# Reading an antibody interface with an ArnR1-like protein

The target is the ArnR1-like winged helix-turn-helix domain-containing protein from Candidatus Aenigmatarchaeota archaeon.

Target sequence (residues unprefixed): MSRIPKESIYILRKLYTWNRIGNKYINVHYVFRAFPKRLRNKKLFKEWVNELVKLELVLLHKNGECISLNKHKLGEIESLIYS

Starting antibody Fv (heavy chain H: and light chain L:, each numbered sequentially): VH: QVQLQESGPGLVKPSETLSLTCTVSGGSIIEFGSSSGWIRQPPGKGLEWIGSISEFGAISYNPSLKSRVTISVDTSKNQFSLKMNSMTAADTAVYYCARLDYLDDDEDSEDPIRAFAYWGQGTLVTVSS VL: QSALTQPPSVSGAPGQRVAISCTGSSANIGAGDPVHWYQQLPRTAPKLLIYGNNKRASGVPDRFSGSQSGTSASLVITGLQPEDEADYFCQSFDDSGESNVFGTGTKVTVL

Backbone model:
Amino acid sequence: MSRIPKESIYILRKLYTWNRIGNKYINVHYVFRAFPKRLRNKKLFKEWVNELVKLELVLLHKNGECISLNKHKLGEIESLIYS
Amino acid sequence: QVQLQESGPGLVKPSETLSLTCTVSGGSIIEFGSSSGWIRQPPGKGLEWIGSISEFGAISYNPSLKSRVTISVDTSKNQFSLKMNSMTAADTAVYYCARLDYLDDDEDSEDPIRAFAYWGQGTLVTVSS
Amino acid sequence: QSALTQPPSVSGAPGQRVAISCTGSSANIGAGDPVHWYQQLPRTAPKLLIYGNNKRASGVPDRFSGSQSGTSASLVITGLQPEDEADYFCQSFDDSGESNVFGTGTKVTVL
């Protein structure tokens, strides 16, 4: 398993804490705003989300406007956010 | 400031393929917060969304047009293109490239809402023998 | 739904109030997808007027206002001016087709 950046894990933790699983999606910009200002980088954030989508941990909705956690991967997600 | 400009032929023969290009300046095609796409308007009629490129680079199409439309991106030229097969007289329209973008600069305010804030000037495409 | 429904035309004298309805369904406006409004002057590209149901785009006078209720939305122009004569289109996102949908358009005539 590839090493996942801690900022990607932060995205997972926010979605998990906010209970955004399956069809309970949220606009991706809200997740971006949850980062501390010193960590807000639009290019990197886009890359972190893309990696999570490629790993099937995060789902895209509304033509990429919204995201949620893949409910079929909750075990792996929990392992990442609590490690 | 973001600007969009359509280019391509104004006349296409029936059954042939339309090919249009949109050149973007003052911003990048693939950029978090933005989605670029194609919208058409038959003369004297309403607007129809054709398809868009998401801020993550994924492409979405209007289901009614999906079987004959291809949108592609050339990030090195900051351009995106529309290819539409099997053109008929019903496809005669002004073709616009347009861009969804967030309107509020203060990210601490309300809901993040996007709308088609930037439009090209449009290019008329006529389908005729 | 392939298009949101708008009246074909409305008219008013200068200074009067006109309202333009935009009717959708439970798959778009009724699902909570925001409504946006565009003004199209003759032979020009559409220009964003109202976004997010009720927010005015930069430079848009406060005589333009928008609202949404249920599966419908409304654009209101008060203090109608001759330069307001244009076509107006609403737009939302349709969840069932996963697509952007525009209204059928309304021509505003200033008498």
């Amino acid at each position: 398993m590839s090493r996942i950046p801690k900022e990607s894990i932060y995205i997972l933790r926010k979605l998990y804490t906010w209970n955004r699983i399956g069809n309970k999606y949220i606009n991706v910009h809200y997740v971006f705003r949850a980062f501390p200002k010193r960590l807000r980088n639009k290019k990197l954030f886009k890359e972190w989300v893309n990696e999570l989508v490629k790993l099937e941990l995060v789902l895209l909705h509304k033509n990429g406007e919204c995201i949620s956690l893949n409910k079929h991967k909750l075990g792996e997600i929990e392992s990442l956010i609590y490690s | 400031q973001v600007q969009l400009q359509e280019s391509g032929p104004g006349l296409v023969k029936p059954s042939e393929t339309l090919s249009l290009t949109c050149t973007v300046s003052g911003g990048s095609i693939i950029e978090f917060g933005s989605s670029s796409g194609w919208i058409r308007q038959p003369p004297g009629k309403g607007l129809e969304w054709i398809g868009s490129i998401s801020e993550f680079g994924a492409i979405s199409y209007n289901p009614s047009l999906k079987s004959r439309v291809t949108i592609s991106v050339d990030t090195s030229k900051n351009q995106f293109s529309l290819k539409m097969n099997s053109m008929t007289a019903a496809d005669t329209a002004v073709y616009y490239c347009a861009r969804l973008d967030y309107l509020d600069d203060d990210e601490d305010s309300e809901d993040p809402i996007r709308a088609f804030a930037y439009w090209g000037q449009g290019t008329l495409v006529t389908v005729s023998s | 739904q392939s298009a949101l429904t708008q009246p074909p035309s409305v008219s008013g004298a200068p200074g009067q109030r006109v309202a333009i309805s935009c009717t959708g369904s439970s798959a778009n406006i009724g699902a909570g997808d925001p409504v946006h409004w565009y003004q199209q002057l003759p032979r020009t590209a559409p220009k964003l007027l109202i976004y997010g149901n009720n927010k005015r785009a930069s430079g848009v006078p406060d005589r333009f206002s928008g609202s949404q209720s249920g599966t419908s939305a409304s654009l209101v122009i008060t203090g109608l001016q001759p330069e307001d004569e244009a076509d107006y289109f609403c737009q939302s996102f349709d969840d069932s087709g996963e697509s952007n949908v525009f209204g059928t358009g309304t021509k505003v005539t200033v008498l």

All structures and binding effects here come from computation, not experiment.

## The target's H29 and its neighbours

The first variant makes the swap H:F32Y in CDR-H1, where the phenylalanine rests against target V28, H29, F32, K42 and F45. When you put it into the binder, predicted affinity rises sharply. Tyrosine keeps those contacts and adds a hydrogen bond to H29, probably the main benefit. This becomes the template, the best design so far, on which further swaps are made.

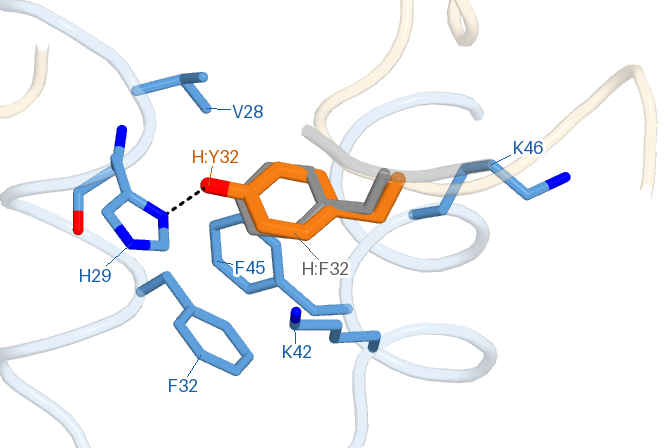
H:F32Y beside V28, H29, F32, K42, F45 and K46, with the old side chain gray, the new one orange and target residues blue. These views use one predicted model apiece and draw its polar contacts as dashes; the description keeps to bonds found in a majority of the models.

H:P112E replaces a CDR-H3 proline nestled against N27, H29 and Y30. Predicted engagement of the target wanes greatly. No reliable bound structure emerges; perhaps a flexible, charged side chain suits this spot less than a compact ring.

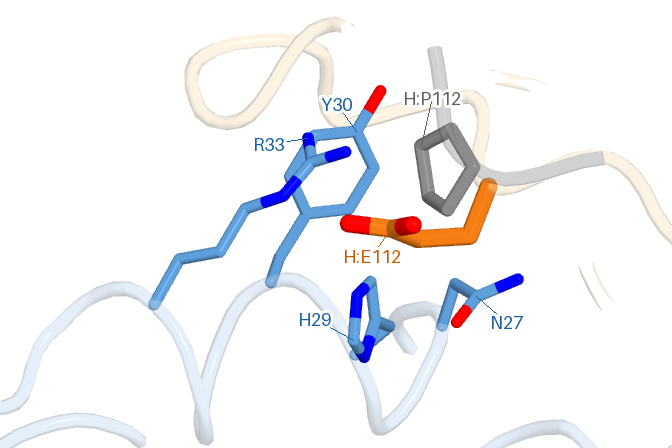
H:P112E overlaid on the template's pose, near N27, H29, Y30 and R33.

## Around the target's K62–G64 loop

L:F93W enlarges a CDR-L3 ring lying against K62 and N63. Here, modelled binding gets worse. Tryptophan keeps both contacts and the heavy chain gains others with N63, but L:E98 loses its backbone hydrogen bond there and H:I30 leaves K46. The larger ring may force an unprofitable rearrangement.

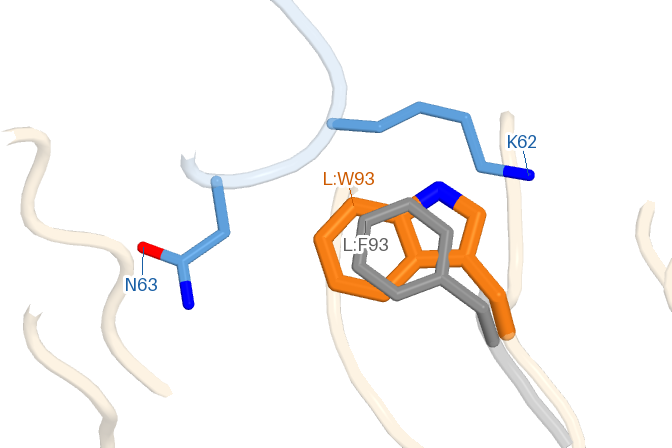
L:F93W beside K62 and N63.

Next come H:F56L, H:S60A and H:D108I together. In CDR-H2, H:F56 covers V28, K46, V49 and L60, and H:S60 hydrogen-bonds to N63; in CDR-H3, H:D108 grazes R33. Carrying these swaps, the binder is predicted to bind far worse than the template. It cannot be placed confidently, and no single swap can be blamed.

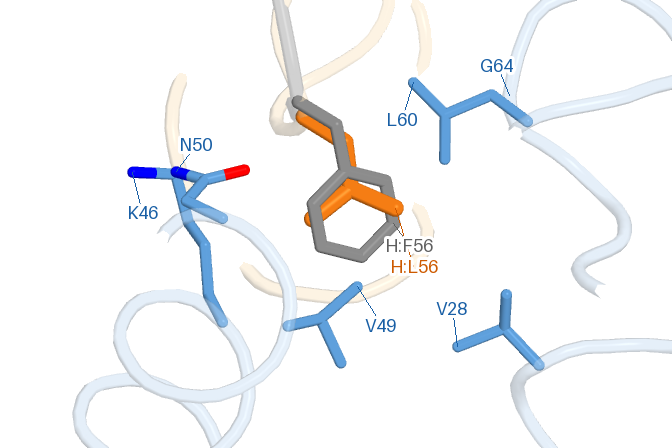
H:F56L among V28, K46, V49, N50, L60 and G64.

L:S99Y changes a CDR-L3 serine that only brushes N63. This variant is expected to lose a great deal of affinity. Without a dependable structure, crowding by the ring is only a guess.

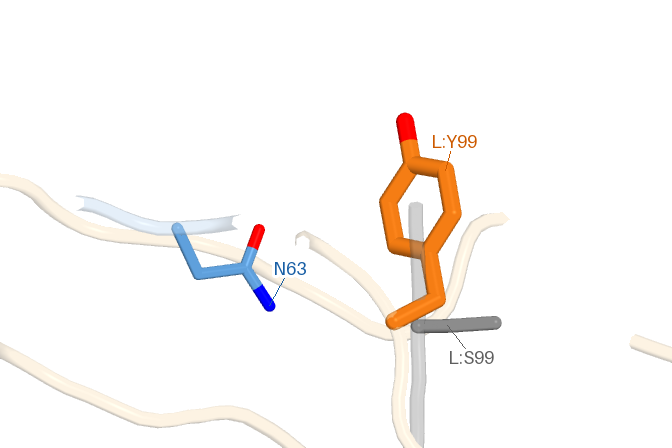
L:S99Y overlaid on the template's pose, near N63.

H:S60L replaces the serine that touches and hydrogen-bonds to N63. When you put leucine here, predicted affinity falls steeply. The binding geometry is unresolved, but a branched, nonpolar side chain may be a poor partner for the N63 amide.

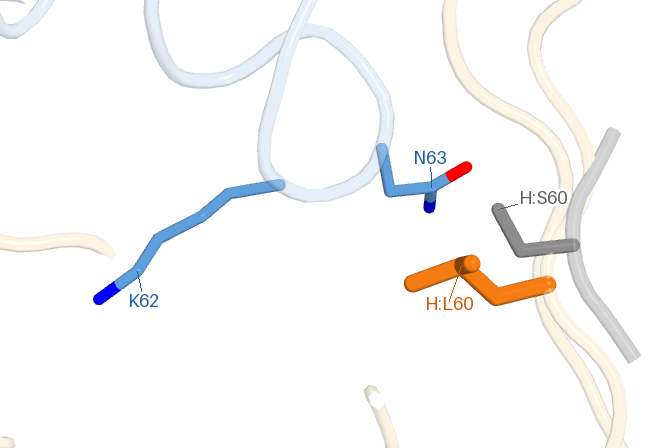
H:S60L beside K62 and N63.

## The helix carrying K46

H:I30L alters a CDR-H1 residue leaning on K46. Predicted engagement intensifies. A backbone hydrogen bond to K46 replaces the packing contact, suggesting that moving the side chain's branch point lets the main chain settle differently. The swap joins the template.

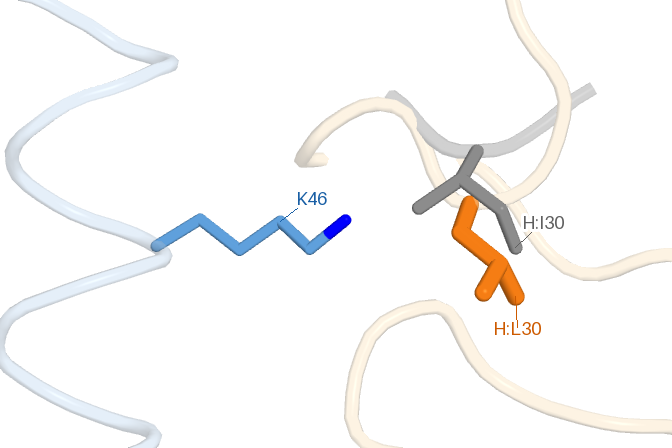
H:I30L beside K46.

H:Y32N, H:E55D and H:F56Q change the ring bonded to H29, a glutamate skimming K46 and N50, and the ring covering V28, K46, V49 and L60. For this combination, modelled binding gets much worse. No credible complex forms. Losing two aromatic surfaces is a plausible cause, though the effects cannot be separated.

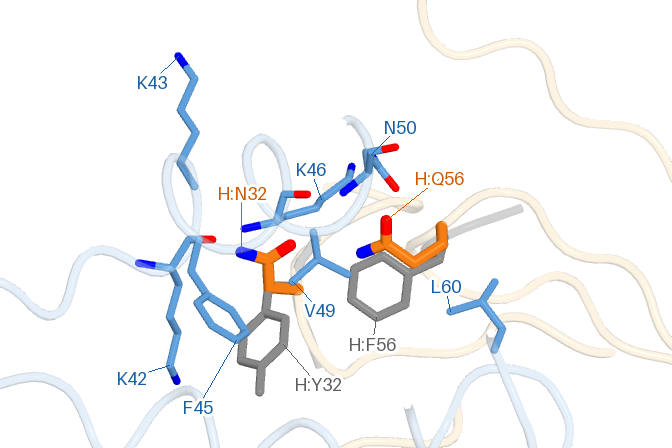
H:Y32N and H:F56Q overlaid on the template's pose, near K42, F45, K46, V49, N50 and L60.

## CDR-H3 and the N27–R33 stretch

H:F56I, H:Y102S and H:P112L replace that same CDR-H2 ring, a tyrosine that bonds to N27 and touches H29, and the proline against N27, H29 and Y30. Carrying all three, the binder is predicted to bind far worse. Its placement is uncertain, and any of the three lost rings could matter.

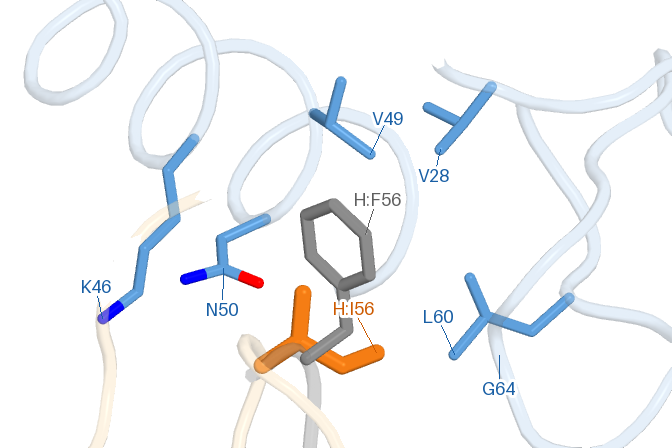
H:F56I overlaid on the template's pose, among V28, K46, V49, N50, L60 and G64.

H:P112S changes only that proline. This variant is expected to lose affinity. Serine still touches N27, H29 and Y30 and adds a backbone hydrogen bond to N27, but H:D108 loses its salt bridges to R33 and R40, and a backbone bond to R33 shifts from H:E110 to H:S109. Proline restricts backbone motion, so it probably helps position the rest of the loop.

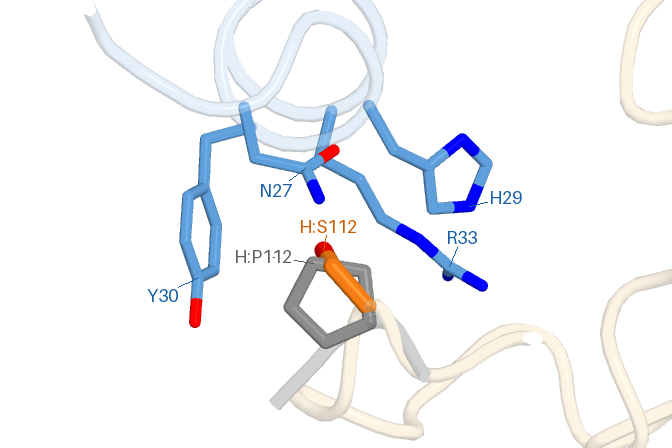
H:P112S beside N27, H29, Y30 and R33.

H:D104S, H:D105Y and H:D108E replace three aspartates: the first grazes R33, the second pairs with K42, and the third pairs with R33 and R40. When you put these in, predicted affinity falls. H:S104 makes no lasting contact, H:Y105 lies against H29 and K42, and H:E108 keeps only the R40 bridge. The new packing apparently fails to repay the lost charge pairs.

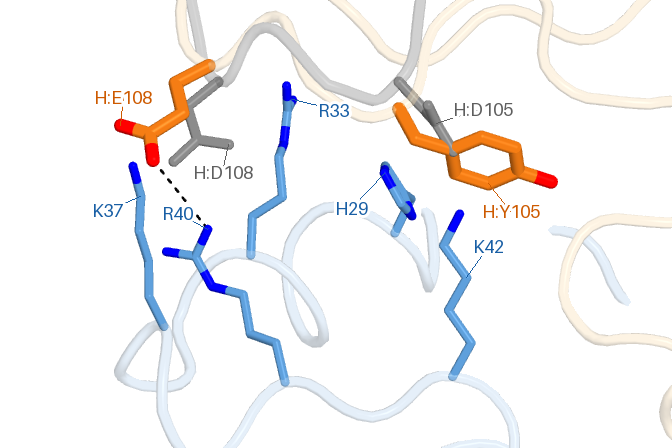
H:D108E and H:D105Y near H29, R33, K37, R40 and K42.

## CDR-H2 between N50 and G64

H:E55Q, H:S60Y and L:D33N change the glutamate skimming K46 and N50, the serine bonded to N63, and a CDR-L1 aspartate salt-bridged to K62. Predicted engagement intensifies, and all three enter the template. H:Q55 hydrogen-bonds to the G64 backbone, H:Y60 rests on N63, and L:N33 hydrogen-bonds to K62. H:F56 gains contact with G64 and a backbone bond to N50, while H:Y102 loses its bond to N27. Better seating of CDR-H2 may explain the gain, though no swap earns individual credit. Since tyrosine fits here, size alone seems unlikely to explain the H:S60L result.

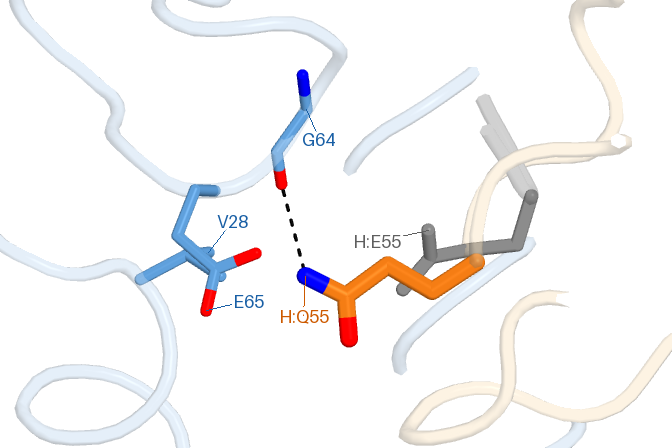
H:E55Q near V28, G64 and E65.

H:Q55Y, H:F56N and H:Y60Q replace the glutamine bonded to G64, the ring spanning V28, V49 and L60, and the tyrosine on N63. With this set, modelled binding gets much worse. There is no trustworthy structure to inspect, but a small amide probably covers those nonpolar residues poorly.

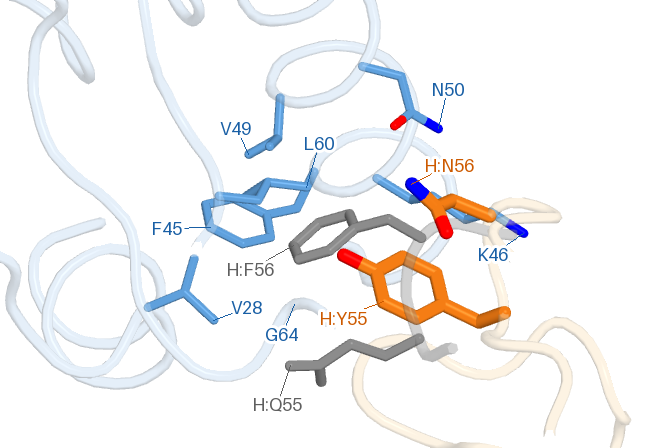
H:F56N and H:Q55Y overlaid on the template's pose, near V28, K46, V49, N50, L60 and G64.

H:F56H changes just the ring that touches V28, K46, V49, N50, L60 and G64. Carrying it, the binder is predicted to bind far worse than the template. Histidine hydrogen-bonds to N50 and the G64 backbone but lets go of V28 and K46, and H:Q55 loses its own bond to G64. This single swap suggests that the site needs broad hydrophobic coverage, which polar bonds do not replace.

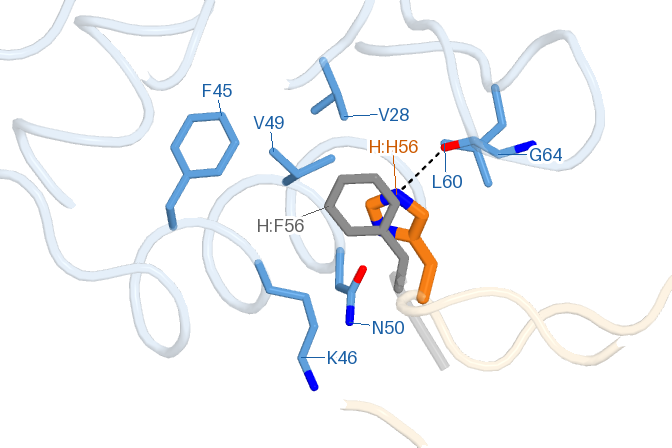
H:F56H among V28, F45, K46, V49, N50, L60 and G64.

## The rim near N63 and H29

L:S99N revisits the serine brushing N63. This variant is expected to keep about the template's affinity, and it is not carried forward. Asparagine makes no persistent contact, consistent with a position that contributes little directly.

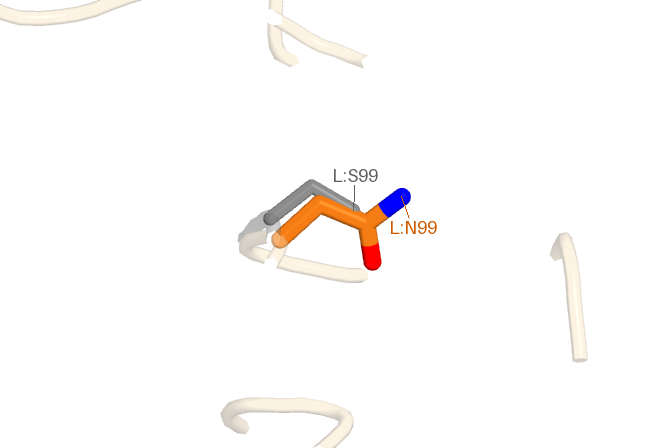
L:S99N, with no target residue close enough to draw.

H:Y102S, H:D105N and L:S99D change a ring against H29, an aspartate now hydrogen-bonded to H29, and that same serine. When you put them in, predicted affinity falls. None of the new residues holds a steady contact, and H:Y32 loses its packing against H29. Uncovering H29 may outweigh the salt bridges gained at K37 and R33.

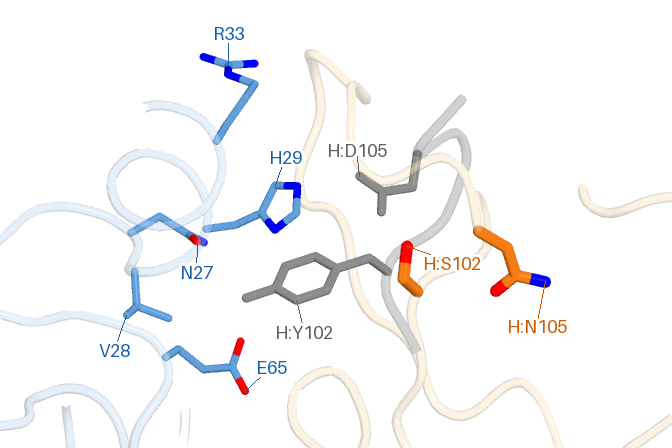
H:Y102S and H:D105N near N27, V28, H29, R33 and E65.

## The whole interface

The best design carries H:I30L, H:F32Y, H:E55Q, H:S60Y and L:D33N. Its interface is modelled with confidence, and it is predicted to bind far better than the starting antibody.

Final sequence: VH: QVQLQESGPGLVKPSETLSLTCTVSGGSILEYGSSSGWIRQPPGKGLEWIGSISQFGAIYYNPSLKSRVTISVDTSKNQFSLKMNSMTAADTAVYYCARLDYLDDDEDSEDPIRAFAYWGQGTLVTVSS VL: QSALTQPPSVSGAPGQRVAISCTGSSANIGAGNPVHWYQQLPRTAPKLLIYGNNKRASGVPDRFSGSQSGTSASLVITGLQPEDEADYFCQSFDDSGESNVFGTGTKVTVL

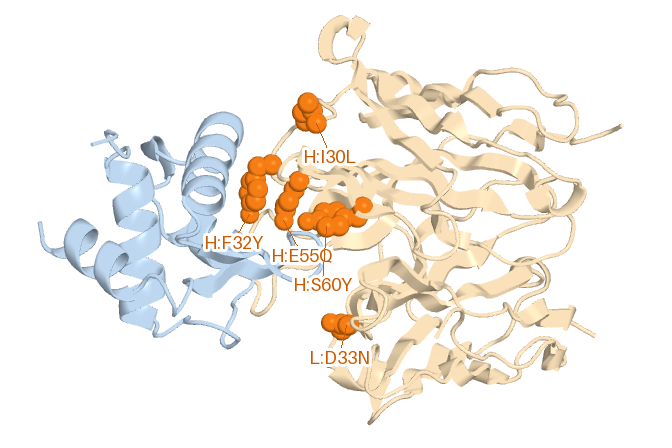
The final complex, with the target pale blue, the binder pale orange and side chains that differ from the start as orange spheres.

The predictions favor two aromatic anchors: H:Y32, which combines packing with a hydrogen bond to H29, and H:F56, a nonpolar ring over V28, V49 and L60. In CDR-H3 they favor rigid H:P112 against N27, H29 and Y30. They also prefer H:L30 to isoleucine beside K46, and L:F93 to tryptophan beside K62 and N63.

Less firmly, because the evidence comes from combined swaps, they favor H:Q55, H:Y60 and L:N33 along the K62–G64 loop, H:Y102 and H:D105 around H29, and acidic CDR-H3 residues facing the target's arginines and lysines. They argue against making the anchors small and polar, replacing the proline, or introducing H:L60 or L:Y99. Extra hydrogen bonds are not favored when they cost anchor packing or disturb neighbouring contacts.